# Fitting a nanobody to a DUF3221 protein

The surface covered by this nanobody, on a DUF3221 domain-containing protein from Longimicrobium sp., consisted of beta strands and two proline-containing loops, with glutamates scattered among nonpolar side chains. All structures and binding effects here were computed, and no binder was made or tested.

Target: MNRMWILLAAALAAGCGMPSAATLPDEAPSIEGTIQQSSAILAGRRILVEATTPVAGREPAAYITVLPGADVLAGSGETVVRASADELVAGARVRVWFTGPVAESLPVQATAGPVLILR

Starting nanobody: EVQLLESGGGLVQAGDSLRLSCAASGRTSSLKVMGWFRQAPGKEREFVAAIYLSVGRAYYADSVKGRFTISRDNAKNTVYLQMNSLKPEDTAIYYCAAIPELTPGSRGDLEGWNYWGQGTQVTVSS

This is the structural model for those sequences.
């Protein structure tokens, strides 16, 4: 009759009242290249990226879904700021870090984590 | 204007190996991907393998993974399909195909492949 619910109160790292600073992952991007196609879709945006300098062992092209909650950043030199997904247009240069599984199609299909627009 | 010419087909026994070649000619500098499809009697044409010409990244149908290897020689504008451990169910006409412009879609979507060879017959007897 006495079930002790140990509520592990996950200590929320209460990130305070300030928004998190825009940061990029430490690892190399999953793909770096030029957006060849960009379409608005019901749940965000879908982009086709071709690698600018294809690298053996990495995907030379990817069809990427950018969800509304994705971190879209822009940078020139050493600084990055938040940017709009509306800037993800054909001709834009980007670095994309994938999140979740990658579907083995041609090109592969992936979901964006952070996206950096290179200005 | 790209032309694709397959060669290397033939009659072999189950367990044998065979190497197909596909030579591209014409405006080959525009090509981004080359690959192989096959069509068995009474069946639809199906994807076998593809390779990005820029870096050699390759993809395979599940039915051939571990047995077939696609490779390229850009100096000769040629791709190869090394087919090992052949089975009677691999019997088909094998077609070379090429893509000059990437489009979103599955590997088996024939509409995404702009150039096709005439095919080479592979027959695997038991």
């Amino acid at each position: 009759m006495n079930r002790m619910w140990i509520l592990l109160a996950a200590a929320l790292a209460a990130g305070c009242g300030m928004p998190s600073a825009a940061t990029l992952p430490d690892e190399a991007p999953s793909i770096e290249g030029t957006i060849q196609q960009s379409s608005a879709i019901l749940a965000g945006r879908r982009i086709l990226v071709e690698a600018t300098t294809p690298v053996a062992g990495r995907e030379p092209a990817a069809y990427i879904t950018v969800l509304p909650g994705a971190d879209v950043l822009a940078g020139s030199g050493e600084t990055v700021v938040r940017a709009s997904a509306d800037e993800l247009v054909a001709g834009a240069r980007v670095r994309v870090w994938f999140t979740g599984p990658v579907a083995e199609s041609l090109p592969v299909q992936a979901t964006a984590g952070p996206v950096l627009i290179l200005r | 204007e790209v032309q694709l010419l397959e060669s290397g087909g033939g009659l072999v026994q189950a367990g044998d190996s065979l190497r197909l070649s596909c030579a591209a000619s014409g405006r080959t500098s525009s090509l981004k991907v080359m690959g192989w499809f096959r069509q068995a009697p009474g069946k639809e044409r199906e994807f076998v393998a593809a390779i990005y010409l820029s870096v050699g990244r390759a993809y395979y149908a599940d039915s051939v993974k571990g047995r077939f290897t696609i490779s390229r020689d850009n100096a000769k504008n040629t791709v190869y399909l090394q087919m090992n451990s052949l089975k009677p169910e691999d019997t088909a006409i094998y077609y070379c195909a090429a893509i000059p412009e990437l489009t979103p879609g599955s590997r088996g979507d024939l509409e995404g492949w702009n150039y096709w060879g005439q095919g080479t017959q592979v027959t695997v007897s038991s």

Numbering runs sequentially along each chain, without an antibody scheme. The binder's CDR1 met the target's Glu50, CDR2 lay mainly along the loop from Pro54 to Pro60, and CDR3 reached the strands and the loop around Leu106. Each variant was built from, and compared with, the best design so far, called the incumbent.

1. V55Y/L102K/G105N changed binder Val55, which lay against the target's Pro54 and Pro60, Leu102, which met Leu48 and Glu50, and Gly105, which grazed Ser105 and Leu106. The modeled combination appeared to impair binding severely. No reliable placement emerged. Added bulk or a charge beside the target's Leu48 may have hurt, but the mutations could not be separated.

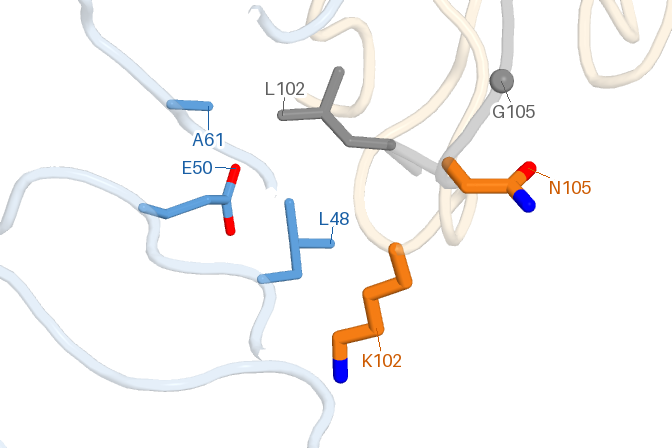
L102K and G105N near target Leu48, Glu50 and Ala61, overlaid on the incumbent's pose, with old side chains gray, new ones orange and target residues blue. Only one of the repeated predictions is pictured each time, with dashes for its possible hydrogen bonds; the text counts only contacts that most of the models share.

2. Y59H/L102N/R107F replaced binder Tyr59, hydrogen-bonded to the target's Glu59 and touching Leu106, along with Leu102 and Arg107, which lay along target Glu104 to Leu106 and bonded to the Glu104 backbone. If these mutations were made, binding would probably be compromised. The pose became uncertain. Phenylalanine cannot supply arginine's hydrogen bond, and histidine is shorter than tyrosine, so lost polar contacts were one plausible cause.

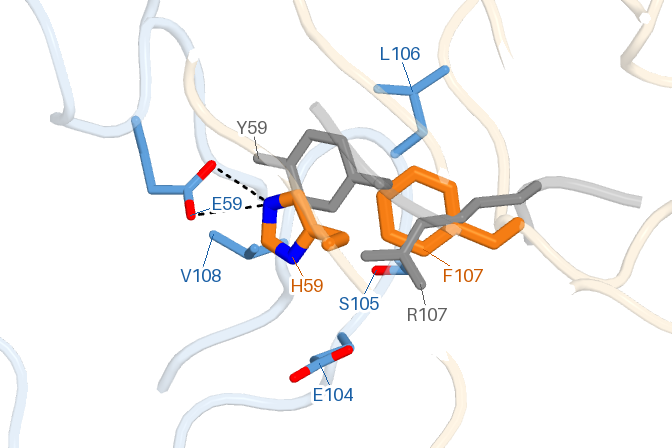
R107F and Y59H with target Glu59, Glu104, Ser105 and Leu106.

3. V55S alone put a small polar residue in place of the binder valine touching the target's Pro54 and Pro60. Predicted binding was weaker than the incumbent's. The model found no dependable arrangement, suggesting that this design relied on valine's nonpolar contact with the proline rings.

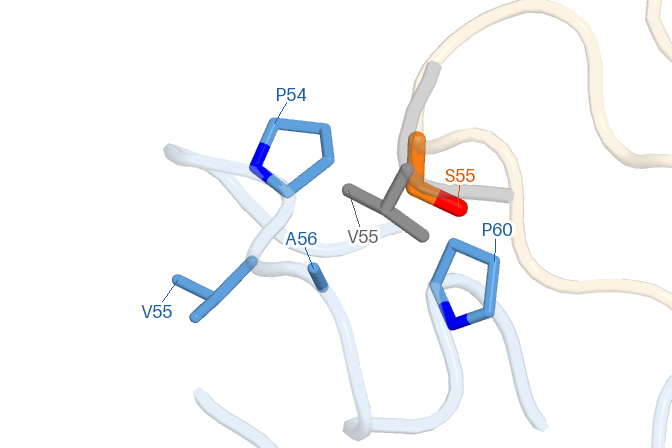
V55S beside target Pro54, Val55, Ala56 and Pro60.

4. Y52G/V55Y/T103G removed the binder's Tyr52 ring from the target's Pro60, Ala61 and Leu106, enlarged binder Val55 beside the prolines, and trimmed Thr103, which only brushed target Leu106 and Pro107. In the model, this appeared to damage binding greatly. No trustworthy pose remained. Losing a ring that bridged both target loops was a likely contributor, though V55Y had also been part of an earlier loss.

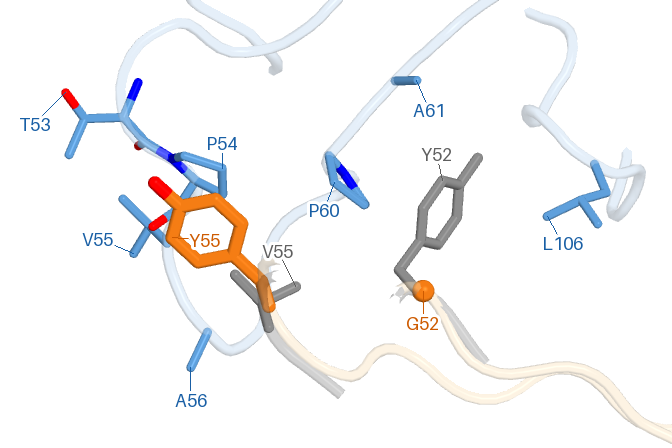
V55Y and Y52G overlaid on the incumbent's pose, near target Pro54, Pro60, Ala61 and Leu106.

5. K32S/V33T/P104G altered binder Lys32, salt-bridged to the target's Glu50, Val33, at the fringe of Leu106, and Pro104, which rested on Tyr63. With these mutations, binding would probably be badly compromised. The binder could not be placed with confidence. Serine cannot keep the salt bridge, and glycine would loosen CDR3, so either might have contributed.

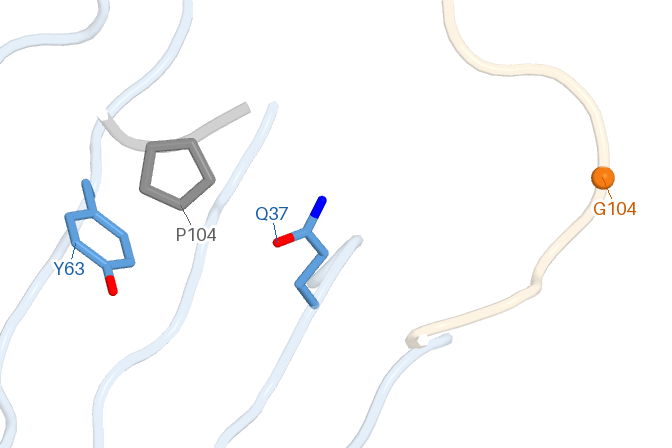
P104G overlaid on the incumbent's pose, near target Gln37 and Tyr63.

6. V33L lengthened a binder side chain that scarcely reached the target's Leu106. Its computed binding was weaker than the incumbent's, with no settled pose. So faint a contact did not explain the loss, although leucine may have disturbed the nanobody's own packing.

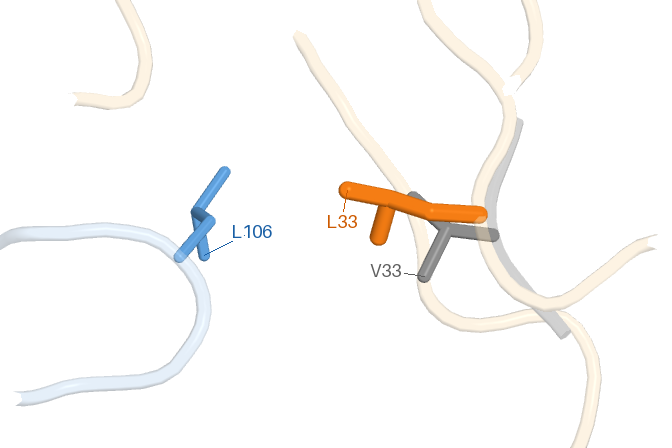
V33L near target Leu106.

7. V55S/P100A/L102F changed binder Val55 at the target's prolines, Pro100, which had no lasting target contact, and Leu102 over Leu48 and Glu50. Together they appeared to enhance modeled binding greatly, and this variant became the incumbent. Phe102 kept leucine's partners, added the target's Ala61, Tyr63 and Pro107, and hydrogen-bonded through its backbone to Gln37 and Tyr63. Binder Ser55 touched only Pro54, and Ala100 stayed clear of the target. The binder's Arg57 also settled against Glu59, and its Pro104 against Arg46. The aromatic ring plausibly filled the strand surface better, perhaps helped by a loop freed of a proline, but no mutation could take sole credit. V55S, unfavorable alone, was carried forward in this company.

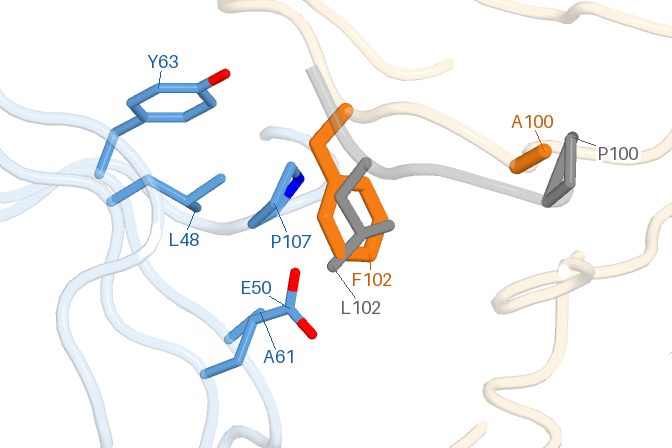
L102F and P100A with target Leu48, Glu50, Ala61, Tyr63 and Pro107.

8. G112A added a methyl group to a CDR3 position with no persistent target contact. If it were made, binding would probably be about unchanged. Alanine likewise stayed away from the target, presumably with room to spare, and the incumbent kept its glycine.

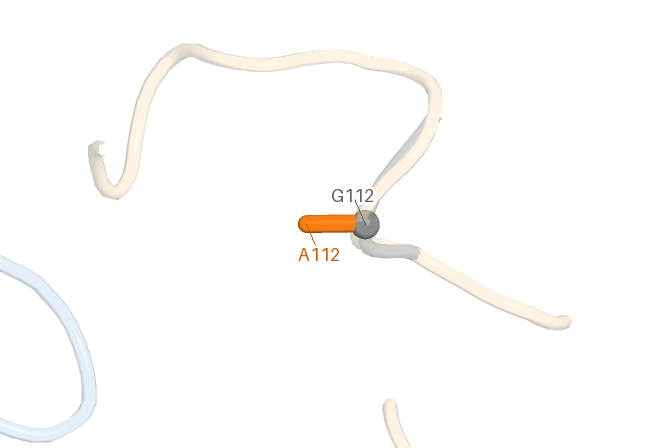
G112A, with no target residue close enough to be drawn.

9. Y52E/Y59M/P104Q replaced binder Tyr52, against the target's Pro60 and Leu106, Tyr59, against Glu59 and Leu106, and Pro104, against Arg46 and Tyr63. Predicted binding was far weaker than the incumbent's, and no credible pose was found. Both aromatic rings were gone from Leu106, and a negative charge had arrived near the target's Glu59, either of which could have been costly.

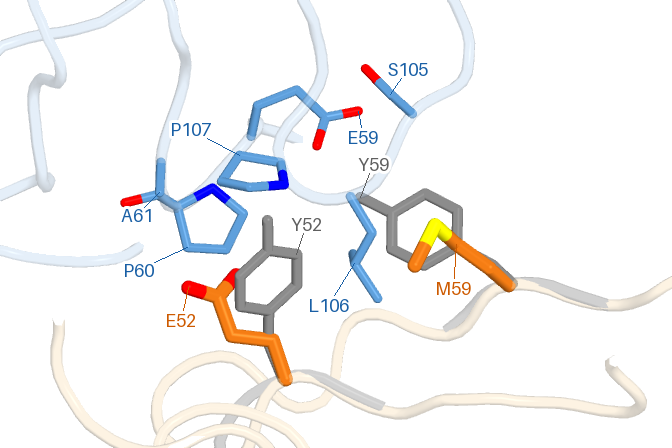
Y52E and Y59M overlaid on the incumbent's pose, near target Glu59, Pro60 and Leu106.

10. Y52W/T103I/P104L put larger nonpolar residues at binder Tyr52, between the target's Pro60 and Leu106, Thr103, which skimmed Tyr63, Leu106 and Pro107, and Pro104, beside Arg46 and Tyr63. The modeled changes appeared to impair binding. Trp52 additionally reached the target's Ala61 and Pro107, Ile103 made no lasting contact, and Leu104 kept Tyr63 while trading Arg46 for Gln109. Meanwhile binder Phe102 lost Glu50 and Ala61, suggesting that the extra bulk had nudged it from its seat.

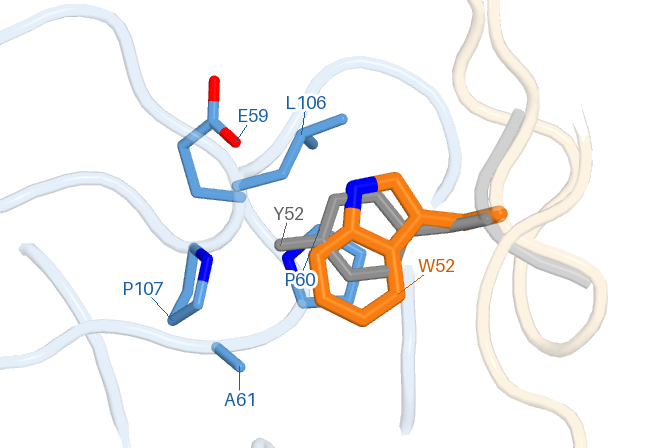
Y52W with target Pro60, Ala61, Leu106 and Pro107.

11. S55G/I99L/F102L changed binder Ser55 at the target's Pro54, Ile99 at the edge of Leu106, and Phe102 across the strands. Were these made, binding would probably be severely compromised. Gly55 only grazed Pro54, and Leu99 stayed marginal. Leu102 retained the target's Leu48, Glu50 and Pro107 but lost Ala61, Tyr63 and the backbone hydrogen bonds. Binder Tyr59 gained packing against Glu59 as Arg57 lost it, and Pro104 left Arg46. A poorer fit without the ring was one possible cause.

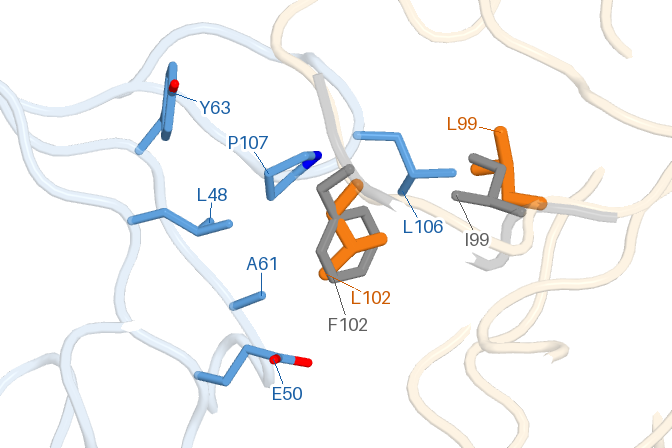
F102L and I99L with target Leu48, Glu50, Ala61, Tyr63, Leu106 and Pro107.

12. Y59A/F102S/R107V shortened binder Tyr59, bonded to the target's Glu59, Phe102, spread over the strands, and Arg107, then salt-bridged to Glu104. Computed binding fell far below the incumbent's. The model offered no firm placement, plausibly because the smaller residues gave up both nonpolar coverage and polar partners for the target's glutamates.

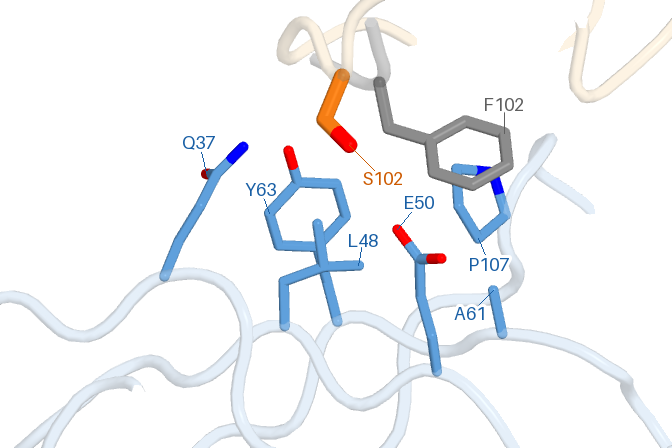
F102S overlaid on the incumbent's pose, with target Gln37, Leu48, Glu50, Ala61, Tyr63 and Pro107.

13. I99L alone shifted the branch point of a binder side chain in slight contact with the target's Leu106. In the model it appeared to impair binding severely. Leu99 had no steady target contact, a change too small to explain the outcome, so isoleucine may have been supporting the shape of CDR3. This also meant that the loss in variant 11 could not simply be blamed on F102L.

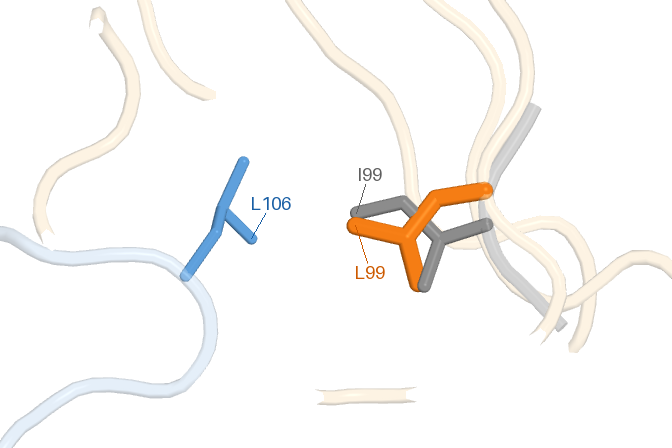
I99L near target Leu106.

14. S106G removed the side chain of binder Ser106, which just brushed the target's Ser105. If it were made, binding would probably be improved, and this variant became the incumbent. Gly106 remained peripheral, but its neighbor Gly105 gained a backbone-to-backbone hydrogen bond with target Leu106. Glycine allows backbone angles that other residues resist, which may have let the loop turn into that bond.

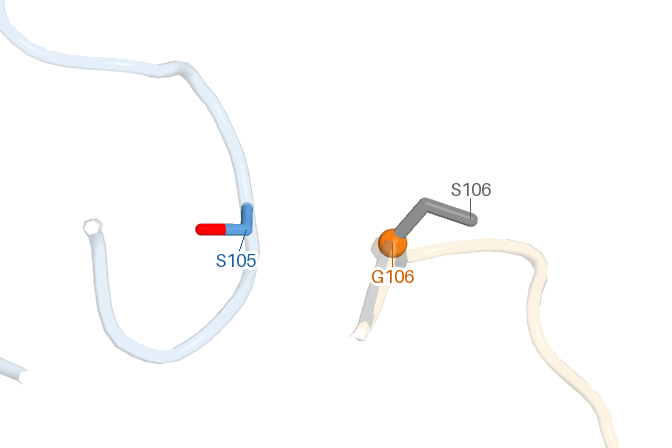
S106G beside target Ser105.

15. S55V/F102L/G106T changed binder Ser55, now against the target's Pro54 and Val55, Phe102 on the strands, and Gly106 near Ser105. Predicted binding was much weaker than the incumbent's. The valine added target Pro60, and Thr106 remained marginal, but Leu102 held only Glu50 and Pro107. Binder Thr103 lost a backbone hydrogen bond to Tyr63, Pro104 left Arg46, and Arg57 stopped packing against Glu59. A smaller side chain at 102 and a stiffer turn could both have unsettled CDR3.

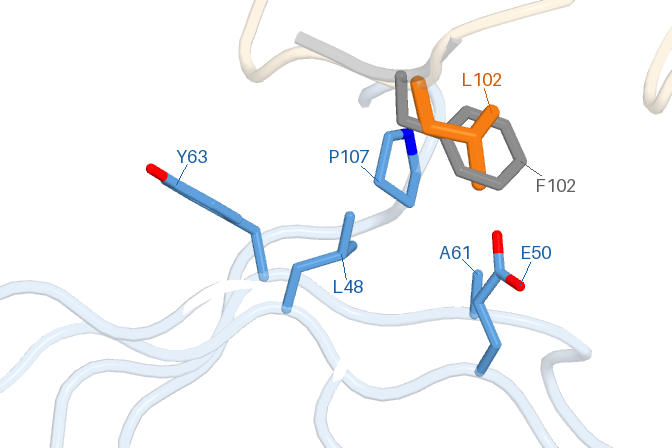
F102L with target Leu48, Glu50, Ala61, Tyr63 and Pro107.

16. G105E placed a charged side chain on the binder glycine whose backbone bonded to the target's Leu106. As modeled, it appeared to impair binding greatly. Glu105 merely grazed target Ser105 and Leu106, and the backbone bond disappeared, as did binder Thr103's bond to Tyr63 and Pro104's contact with Arg46. The turn probably needed glycine's flexibility or small size.

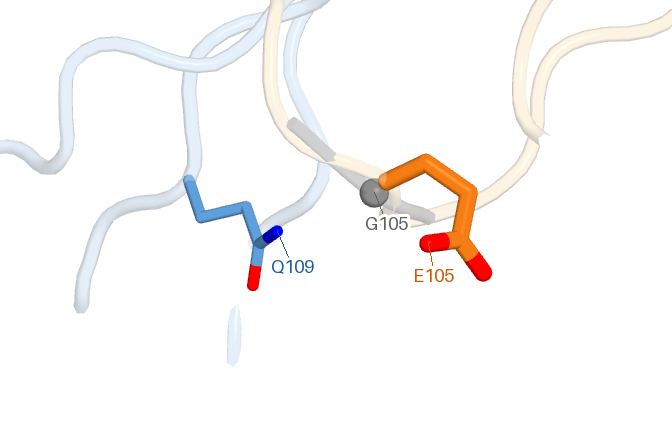
G105E near target Gln109.

17. S55V/A100P/G112A changed binder Ser55, beside the target's Pro54 and Val55, plus Ala100 and Gly112, neither in steady contact. With these mutations, binding would probably be greatly compromised. The valine touched Pro54 and Pro60, while positions 100 and 112 stayed off the target. Binder Arg57 lost Pro60, and Phe102 lost both its packing and its hydrogen bond with Tyr63. Since G112A had been neutral earlier, Phe102 seemed to depend on Ser55, Ala100 or both.

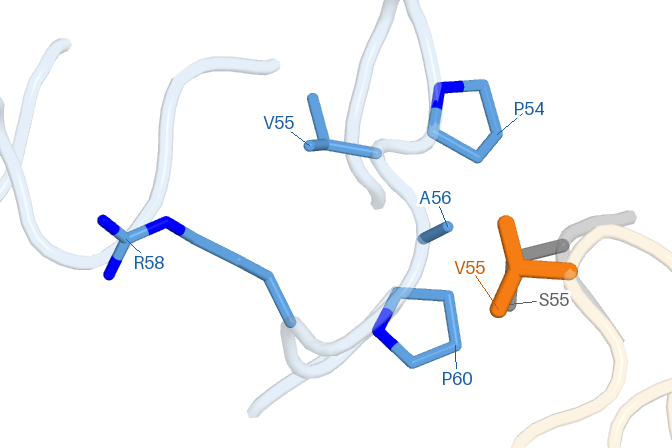
S55V beside target Pro54, Val55, Ala56, Arg58 and Pro60.

The best design overall was variant 14, carrying V55S/P100A/L102F/S106G. It had a confidently modeled interface and was predicted to bind far better than the starting nanobody.

Final nanobody: EVQLLESGGGLVQAGDSLRLSCAASGRTSSLKVMGWFRQAPGKEREFVAAIYLSSGRAYYADSVKGRFTISRDNAKNTVYLQMNSLKPEDTAIYYCAAIAEFTPGGRGDLEGWNYWGQGTQVTVSS

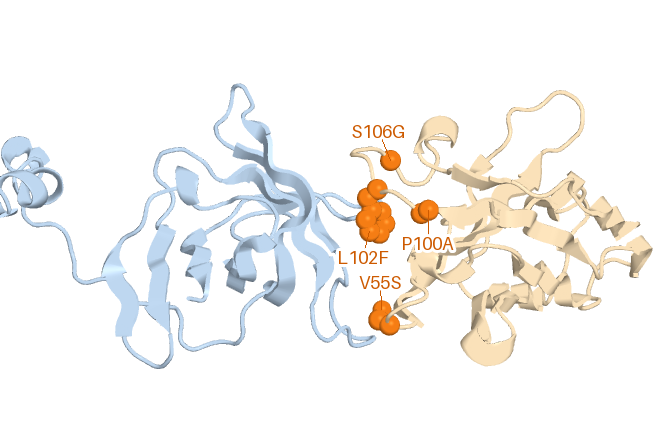
The final complex, with the target pale blue, the binder pale orange and side chains that differ from the start as orange spheres.

For this target, the predictions favored an aromatic ring at binder position 102, covering the target's Leu48, Glu50, Ala61, Tyr63 and Pro107, in combination with Ser55 and Ala100. They also favored glycines at binder 105 and 106, in a turn that hydrogen-bonded to the backbone of target Leu106, with binder Pro104 against Arg46 and Tyr63.

Around that center, the preferred design surrounded target Leu106 with the binder's Tyr52, Tyr59 and Trp113. It met target Glu50 with Lys32, Glu59 with Arg57 and Tyr59, and Glu104 with Arg107. Those residues were changed only in groups or not at all, so their individual worth remained uncertain.

The predictions argued against combinations that stripped these rings and polar partners or crowded Phe102, and against glutamate at binder 105. They also disfavored leucine at binder 33 and 99, where even conservative swaps at the margin of the interface were computed to weaken binding.